# Shaping a nanobody against a Methanospirillum DUF4325 protein

Our target is a DUF4325 domain-containing protein from Methanospirillum.

Target sequence: MNIKVITLTGEHCISVDDGQKIFDLVHPLLEKGEDVTLDFTDIHICASPFFNTAIGQLLRDIPIEQLQGHLKFVNLSPYGNQVAKKVISNAKEYYTNPNLQKAIDDTLLGIAESA

Starting nanobody, numbered sequentially along the chain: QVQLQESGGGLVQPGGSLRLSCAASGRILSIPAVSWFRQAPGKEREFVAVADFDLDYTFYADSVQGRFTVSRDDAKNTVYLQMNSLKPEDTAVYYCAITVAVTRGRLEQYWGQGTQVTVSS

Here is the predicted structure of the unmutated complex.
Amino acid sequence: MNIKVITLTGEHCISVDDGQKIFDLVHPLLEKGEDVTLDFTDIHICASPFFNTAIGQLLRDIPIEQLQGHLKFVNLSPYGNQVAKKVISNAKEYYTNPNLQKAIDDTLLGIAESA
Amino acid sequence: QVQLQESGGGLVQPGGSLRLSCAASGRILSIPAVSWFRQAPGKEREFVAVADFDLDYTFYADSVQGRFTVSRDDAKNTVYLQMNSLKPEDTAVYYCAITVAVTRGRLEQYWGQGTQVTVSS
Repeated sequence: MNIKVITLTGEHCISVDDGQKIFDLVHPLLEKGEDVTLDFTDIHICASPFFNTAIGQLLRDIPIEQLQGHLKFVNLSPYGNQVAKKVISNAKEYYTNPNLQKAIDDTLLGIAESA
Repeated sequence: QVQLQESGGGLVQPGGSLRLSCAASGRILSIPAVSWFRQAPGKEREFVAVADFDLDYTFYADSVQGRFTVSRDDAKNTVYLQMNSLKPEDTAVYYCAITVAVTRGRLEQYWGQGTQVTVSS
């Protein structure tokens, strides 16, 4: 399935809300094993909150190998590529490293108990 | 709940400088990103800048490139927009939009109420 990102987000891919729109569309398709292409034509600005929400979240329950096999980005600017690569690398490390995941979760649990 | 306090606006002469602040309080693990927008009377909201602090990467609208700088003070959970060489066309209400990490892998975005900047000749 080919998705023109600008039709969902407008010309800026910087917000959590816009990232969630992409995630909600892409996640069920990838769970079914369908191929998804995100087309970033005319997107001029990208930031990590968008990519963390749209793509990083997928690694919570979709293995990286499935993502690499079925999810493609086209027409992403060089800047957007740098952002996407870093976001995916960080998410991969977080979701495949139980010790890091536990350390972060323990910190958040400590905050919740203090409330 | 995260709350934002914006400050630093006001009236300034052309060529002058202002520093806008957007301070966050509440349950915040980190502030990985901020964006700034502005809206002049009778015009649509305009993108000004975005800073991705996790990637140490910042992008500015062409109209402000070289004059504006975004920064962060982690100890105070505060982000800044330093505005130099101000021009009358920079007159607008400025909004910060911060992205916070609240819980494990969860990002939330919060908008400030707006700060008036007026550059009068």

Every structure and binding change here is computed rather than measured, reflecting how a prediction model judges each variant's interface.

## 1. Position 55

We begin in CDR2, where L to M at position 55 is predicted to favor binding. The starting nanobody cannot be placed reliably on the target, whereas this design settles with M55 against target V83 and K86. Perhaps flexible methionine fits that helix better than branched leucine. This becomes our parent, the design we build on.

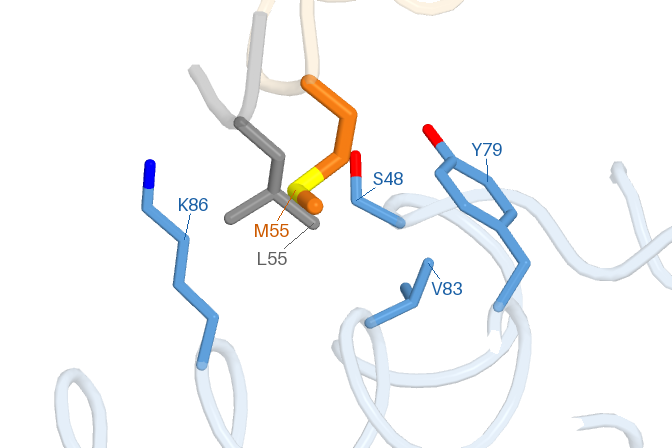
L to M at position 55, with the old side chain gray, the new one orange, and target S48, Y79, V83 and K86 blue. In every panel, a dashed line is a polar contact in that particular model; the text follows the consensus of the predictions, so the two can differ.

## 2. Positions 29, 55 and 109

The design with L to F at position 29, M to F at position 55 and Q to E at position 109 is predicted to bind about as well as the parent. F55 adds target S48 and Y79, but F29 loses target I111, and E109 gives up hydrogen bonds to the target backbone at V16 and D17. Gains and losses may cancel, and we keep the parent.

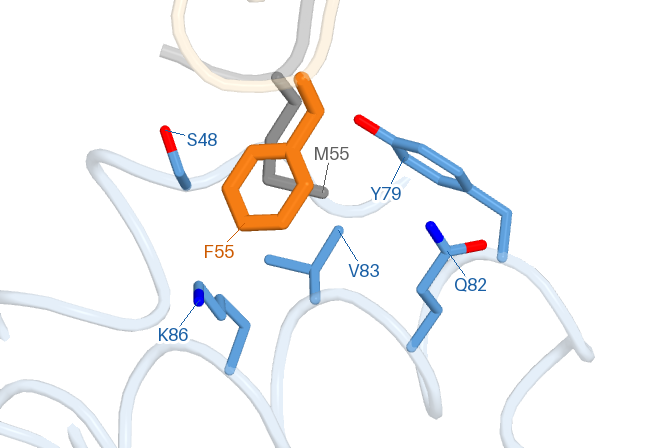
M to F at position 55, beside target S48, Y79, V83 and K86.

## 3. Position 105

Next comes G to K at position 105, and modelled binding is about as tight as the parent's. In CDR3, glycine only grazes target R60, Y94 and Y95. Lysine rests against Y94, apparently too little to matter, so the parent stays.

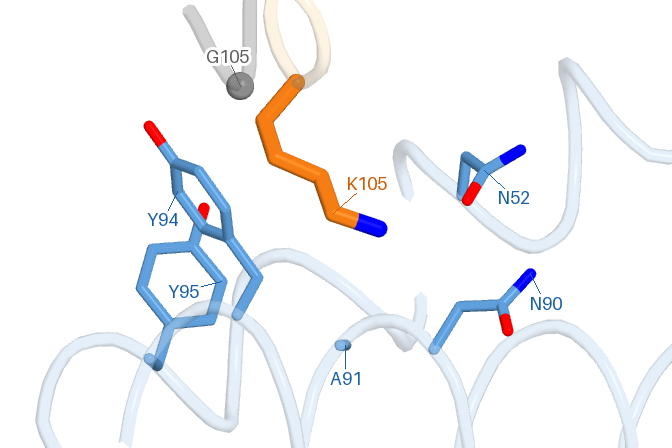
G to K at position 105, near target A91, Y94 and Y95.

## 4. Positions 50 and 57

Introduced together, V to A at position 50 and Y to D at position 57 have essentially no effect on predicted binding. A50 still touches target I14, while D57 loses target I45 and hydrogen-bonds to target Y79. Binder F47 and F59 pick up I45 and Y79 respectively, possibly covering for the missing ring. Neither substitution is kept.

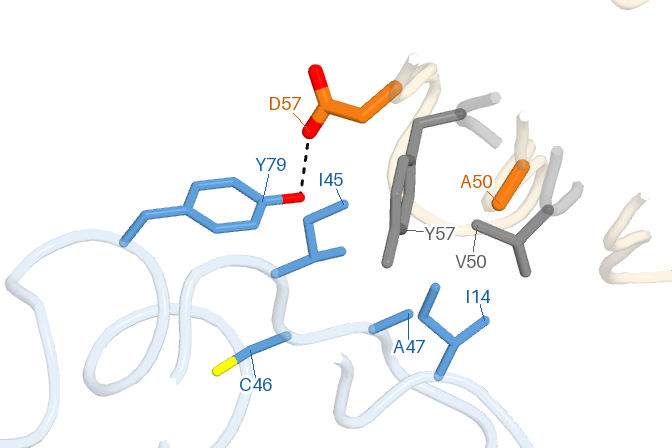
V to A at position 50 and Y to D at position 57, with target I14, I45 and Y79.

## 5. Position 104

In this model, R to P at position 104 appears to leave binding no better or worse. Both residues lie against target Y94, and proline exchanges a salt bridge to target D105 for nonpolar contact with target I104. It looks like an even trade, and the parent stands.

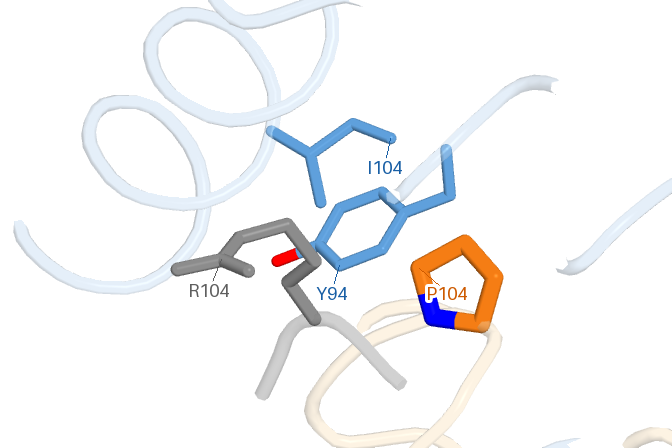
R to P at position 104, near target Y94 and I104, with the old binder laid onto the new pose.

## 6. Position 35

Within CDR1, S to A at position 35 has a neutral influence on computed binding. Either small side chain just brushes target I14, which suggests the hydroxyl is dispensable. We stay with serine.

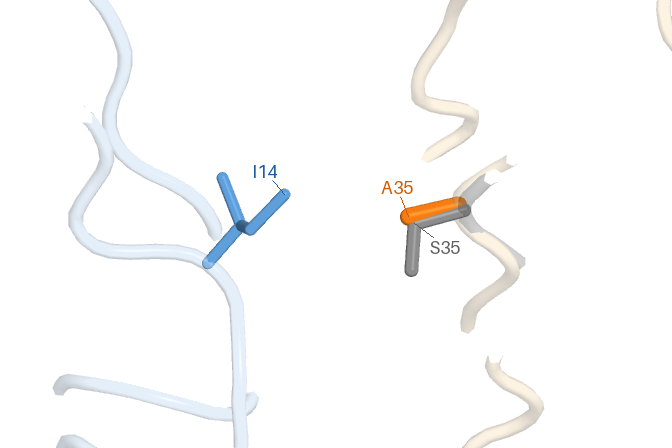
S to A at position 35, beside target I14.

## 7. Position 52

The design with D to N at position 52 is predicted to be a far worse binder than the parent. D52 sits against target A47 and S48, hydrogen-bonding to both the backbone and side chain of S48. With asparagine, no convincing complex emerges. The two are nearly the same size, so we can infer that this site prefers a charged carboxylate as its acceptor.

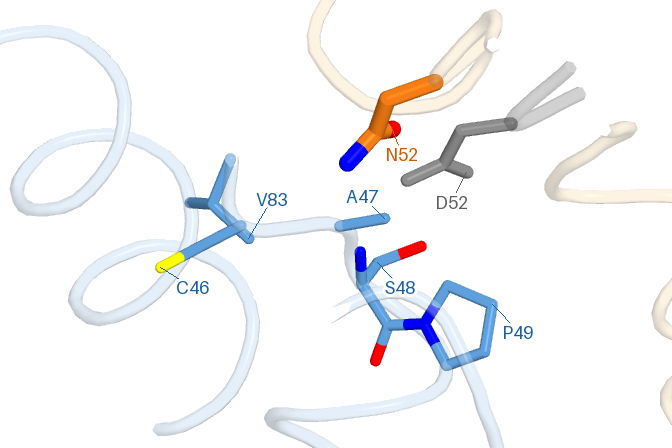
D to N at position 52, with target A47, S48 and P49.

## 8. Positions 54, 106 and 107

Now we evaluate D to Q at position 54, R to G at position 106 and L to K at position 107, and expected binding is far looser. In the parent, D54 skims target S48 and K86, R106 lies near the like-charged target R60, and L107 leans on target P49 and N52. The variant has no dependable placement. Putting a charge in leucine's place is a plausible cause, but we cannot separate the substitutions.

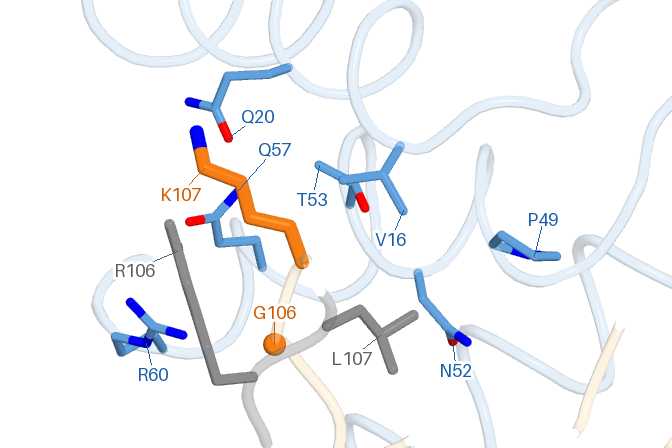
R to G at position 106 and L to K at position 107, with target P49, N52 and R60.

## 9. Position 54

When introduced alone, D to S at position 54 has no real effect on predicted binding. Serine turns aspartate's glancing contacts with target S48 and K86 into a hydrogen bond to S48. A new bond need not bring a gain, and the parent remains.

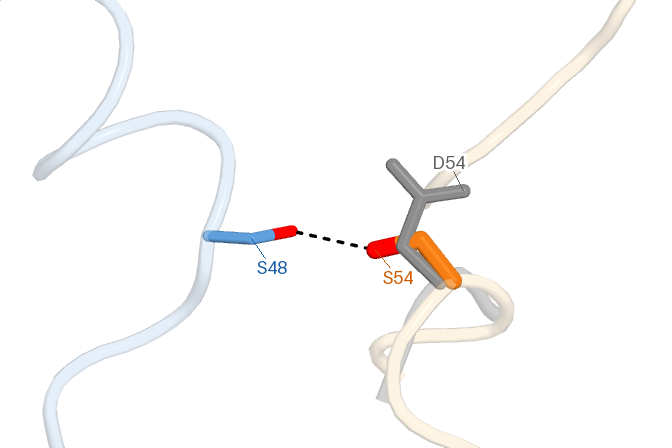
D to S at position 54, beside target S48.

## 10. Positions 54 and 109

In this model, D to E at position 54 with Q to D at position 109 appears to leave the nanobody far better at binding. The longer E54 makes fuller contact with target S48. D109 preserves glutamine's contacts with target S15 and V16 and its bonds to the backbone of V16 and D17, despite D17's like charge. Binder M55 also gains target Y79, while binder F37 loses target I14.

Extra reach at 54 could help, as could a short carboxylate facing backbone amides at 109, but neither is tested alone. Both pass into the new parent.

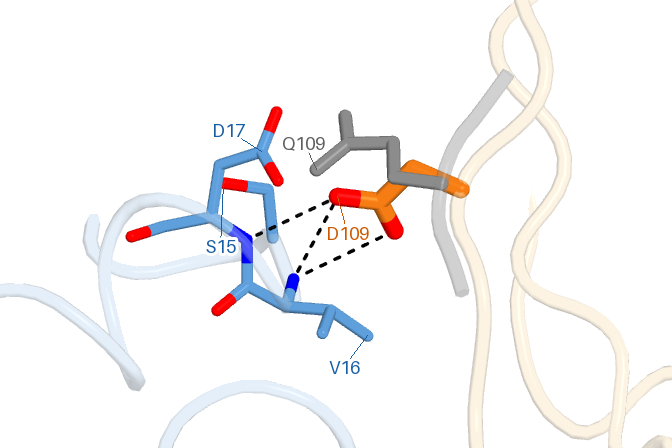
Q to D at position 109, with target S15, V16 and D17.

## 11. Positions 57, 104 and 105

Together, Y to S at position 57, R to P at position 104 and G to R at position 105 are predicted to favor binding. Where glycine hardly reached the target, R105 lies along A91, Y94 and Y95 and hydrogen-bonds to N52, as suits a long chain with a polar tip. P104 retains target Y94 and I104. S57 gives up target I45 and hydrogen-bonds to target Y79, while binder F47 gains I45 and binder F59 gains Y79.

Proline alone was neutral earlier, so arginine is a tempting explanation, though an unproven one. We carry all three forward.

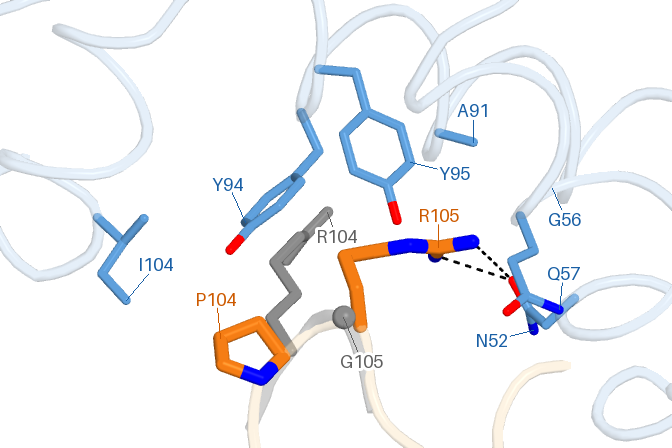
R to P at position 104 and G to R at position 105, with target N52, A91, Y94, Y95 and I104.

## 12. Position 52

With D to S at position 52, the design is a far worse predicted binder than its parent. Aspartate's hold on target A47 and S48 gives way to a complex too uncertain to interpret. Short, neutral serine probably cannot reproduce the carboxylate's hydrogen bonds.

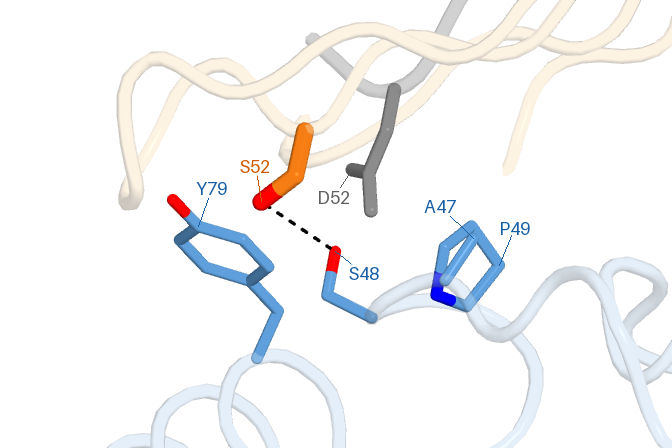
D to S at position 52, with target A47, S48, P49 and Y79.

## 13. Positions 54, 103 and 105

Here we test E to D at position 54, T to R at position 103 and R to G at position 105, and modelled binding is looser. In this parent, E54 hydrogen-bonds to target S48, N52 and N90; D54 keeps only the bond from its own backbone to target K86. G105 loses arginine's contacts around target Y94, and neither residue at 103 engages steadily. The two reversions seem the likeliest causes.

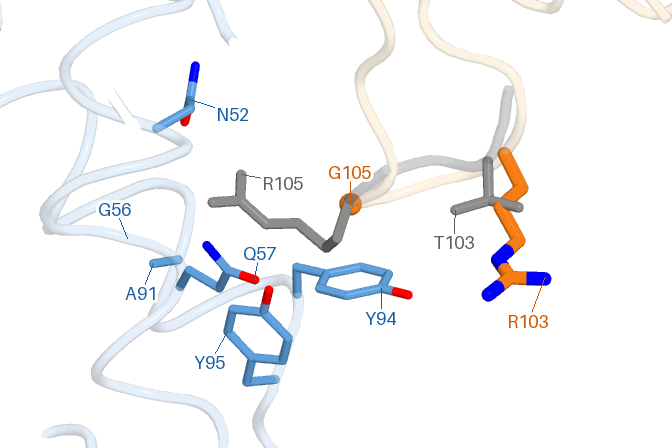
T to R at position 103 and R to G at position 105, with target N52, A91, Y94 and Y95.

## 14. Position 35

Introduced into the parent, S to L at position 35 severely impairs predicted binding. Serine scarcely meets target I14, whereas leucine presses on I14 and S15. But notice binder D109: it loses target S15 and its bond to the backbone of target D17. The added bulk appears to displace a more valuable interaction.

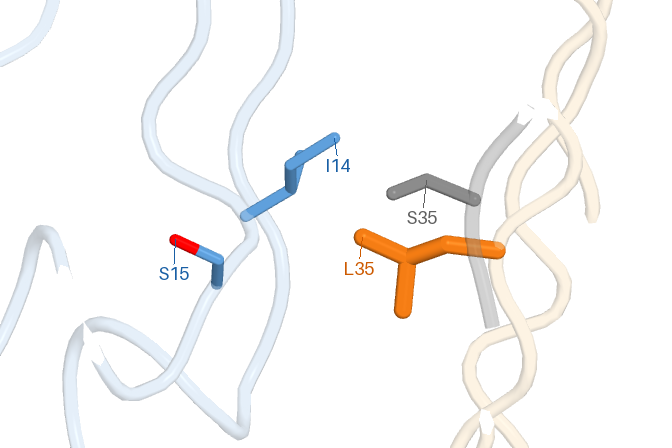
S to L at position 35, beside target I14 and S15.

## 15. Positions 52 and 107

In this model, D to E at position 52 with L to F at position 107 appears to leave binding far worse. E52 keeps the bonds to target S48 and adds one to target Y79, but binder S57 loses its own bond to Y79, and binder F47 leaves target I45. F107 retains target N52 while losing V16 and P49. Either larger side chain may disturb the fit.

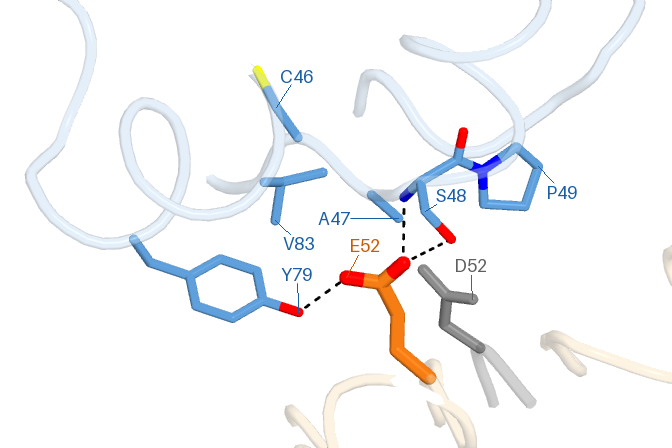
D to E at position 52, with target A47, S48 and Y79.

## 16. Positions 52 and 59

Within CDR2, D to Y at position 52 with F to L at position 59 is predicted to strongly disfavor binding. The parent sets D52 on target A47 and S48, and F59 on target I45 and Y79. The variant yields no trustworthy arrangement to compare. Given designs 7 and 12, losing aspartate could be enough.

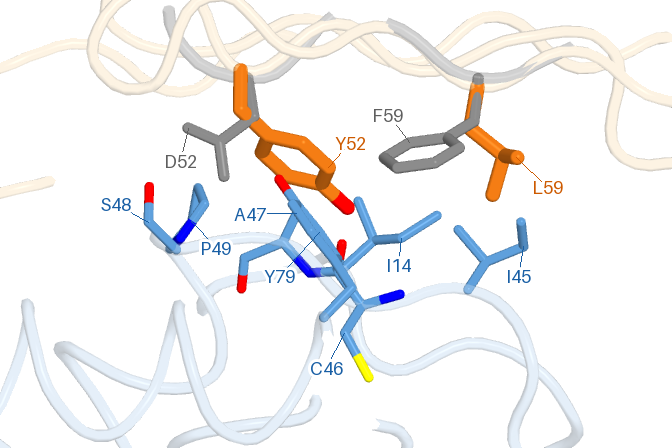
D to Y at position 52 and F to L at position 59, laid onto the parent's pose, with target I45, A47, S48 and Y79.

## 17. Positions 35 and 107

The design with S to F at position 35 and L to D at position 107 is expected to bind far worse than the parent. F35 reaches target I14 and S15, much as leucine did there. D107 loses target P49 and only skims V16 and N52. Crowding at 35 and charge on a largely nonpolar patch may both contribute.

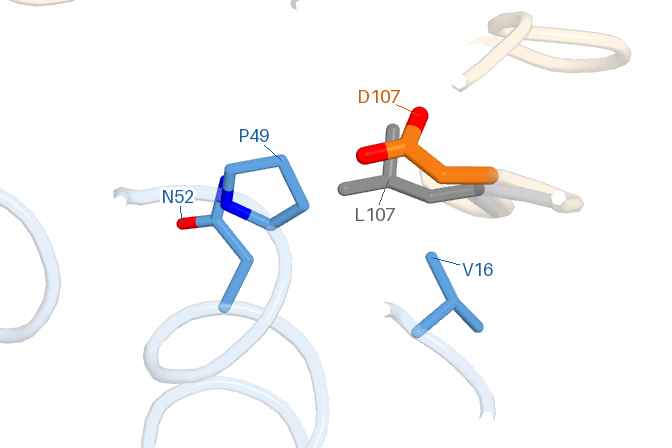
L to D at position 107, with target V16, P49 and N52.

## 18. Positions 59, 105 and 109

We turn to F to L at position 59, R to I at position 105 and D to P at position 109, and computed binding is far looser. L59 loses target Y79. I105 gains target G56 but loses Y94 and the bond to N52. P109 still touches target V16, yet its side chain cannot hydrogen-bond to the target backbone. Any of these losses could matter, and we keep the parent.

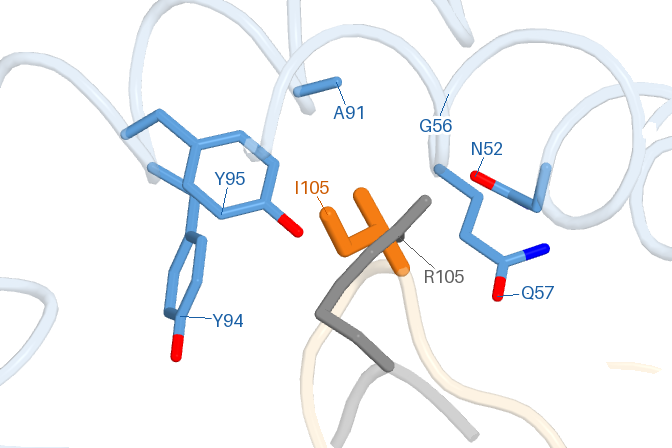
R to I at position 105, with target N52, G56, A91, Y94 and Y95.

## What this target wants

Design 11 is the best overall, with a confidently modelled interface and far better predicted binding than the start. Its new residues are E54, M55, S57, P104, R105 and D109.

Final sequence: QVQLQESGGGLVQPGGSLRLSCAASGRILSIPAVSWFRQAPGKEREFVAVADFEMDSTFYADSVQGRFTVSRDDAKNTVYLQMNSLKPEDTAVYYCAITVAVTPRRLEDYWGQGTQVTVSS

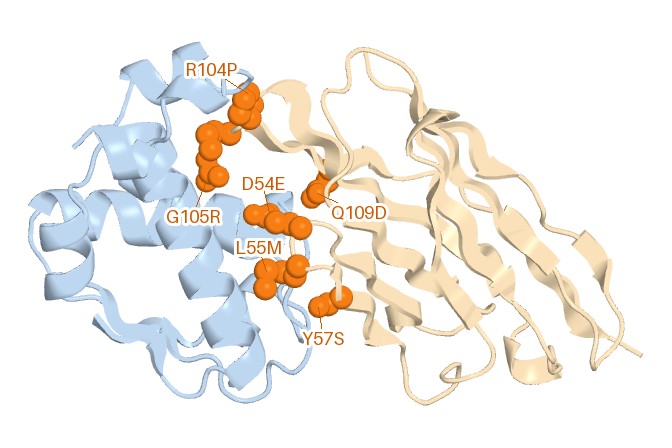
The whole final complex, with the target pale blue, the binder pale orange, and side chains that differ from the start as orange spheres.

So what should we take away? The predictions favor acidic side chains of particular lengths, serving as hydrogen-bond acceptors. The clearest is binder D52, facing target S48. With support only from combined substitutions, they also favor glutamate at 54, reaching target S48, N52 and N90, and aspartate at 109, against the target backbone at V16 and D17.

Around these, the preferred design supplies nonpolar surfaces: flexible M55 on target V83 and K86, aromatic F47 and F59 around target I45, and aliphatic L107 on target V16 and P49. Small, polar S57 bonds to target Y79, while P104 and the long R105 meet target Y94, although those three earn their place as a group.

The predictions argue against replacing D52 or adding bulk at 35 and, less directly, against charge or an aromatic ring at 107 and proline at 109. Here, an added contact can come at the expense of a more useful one nearby.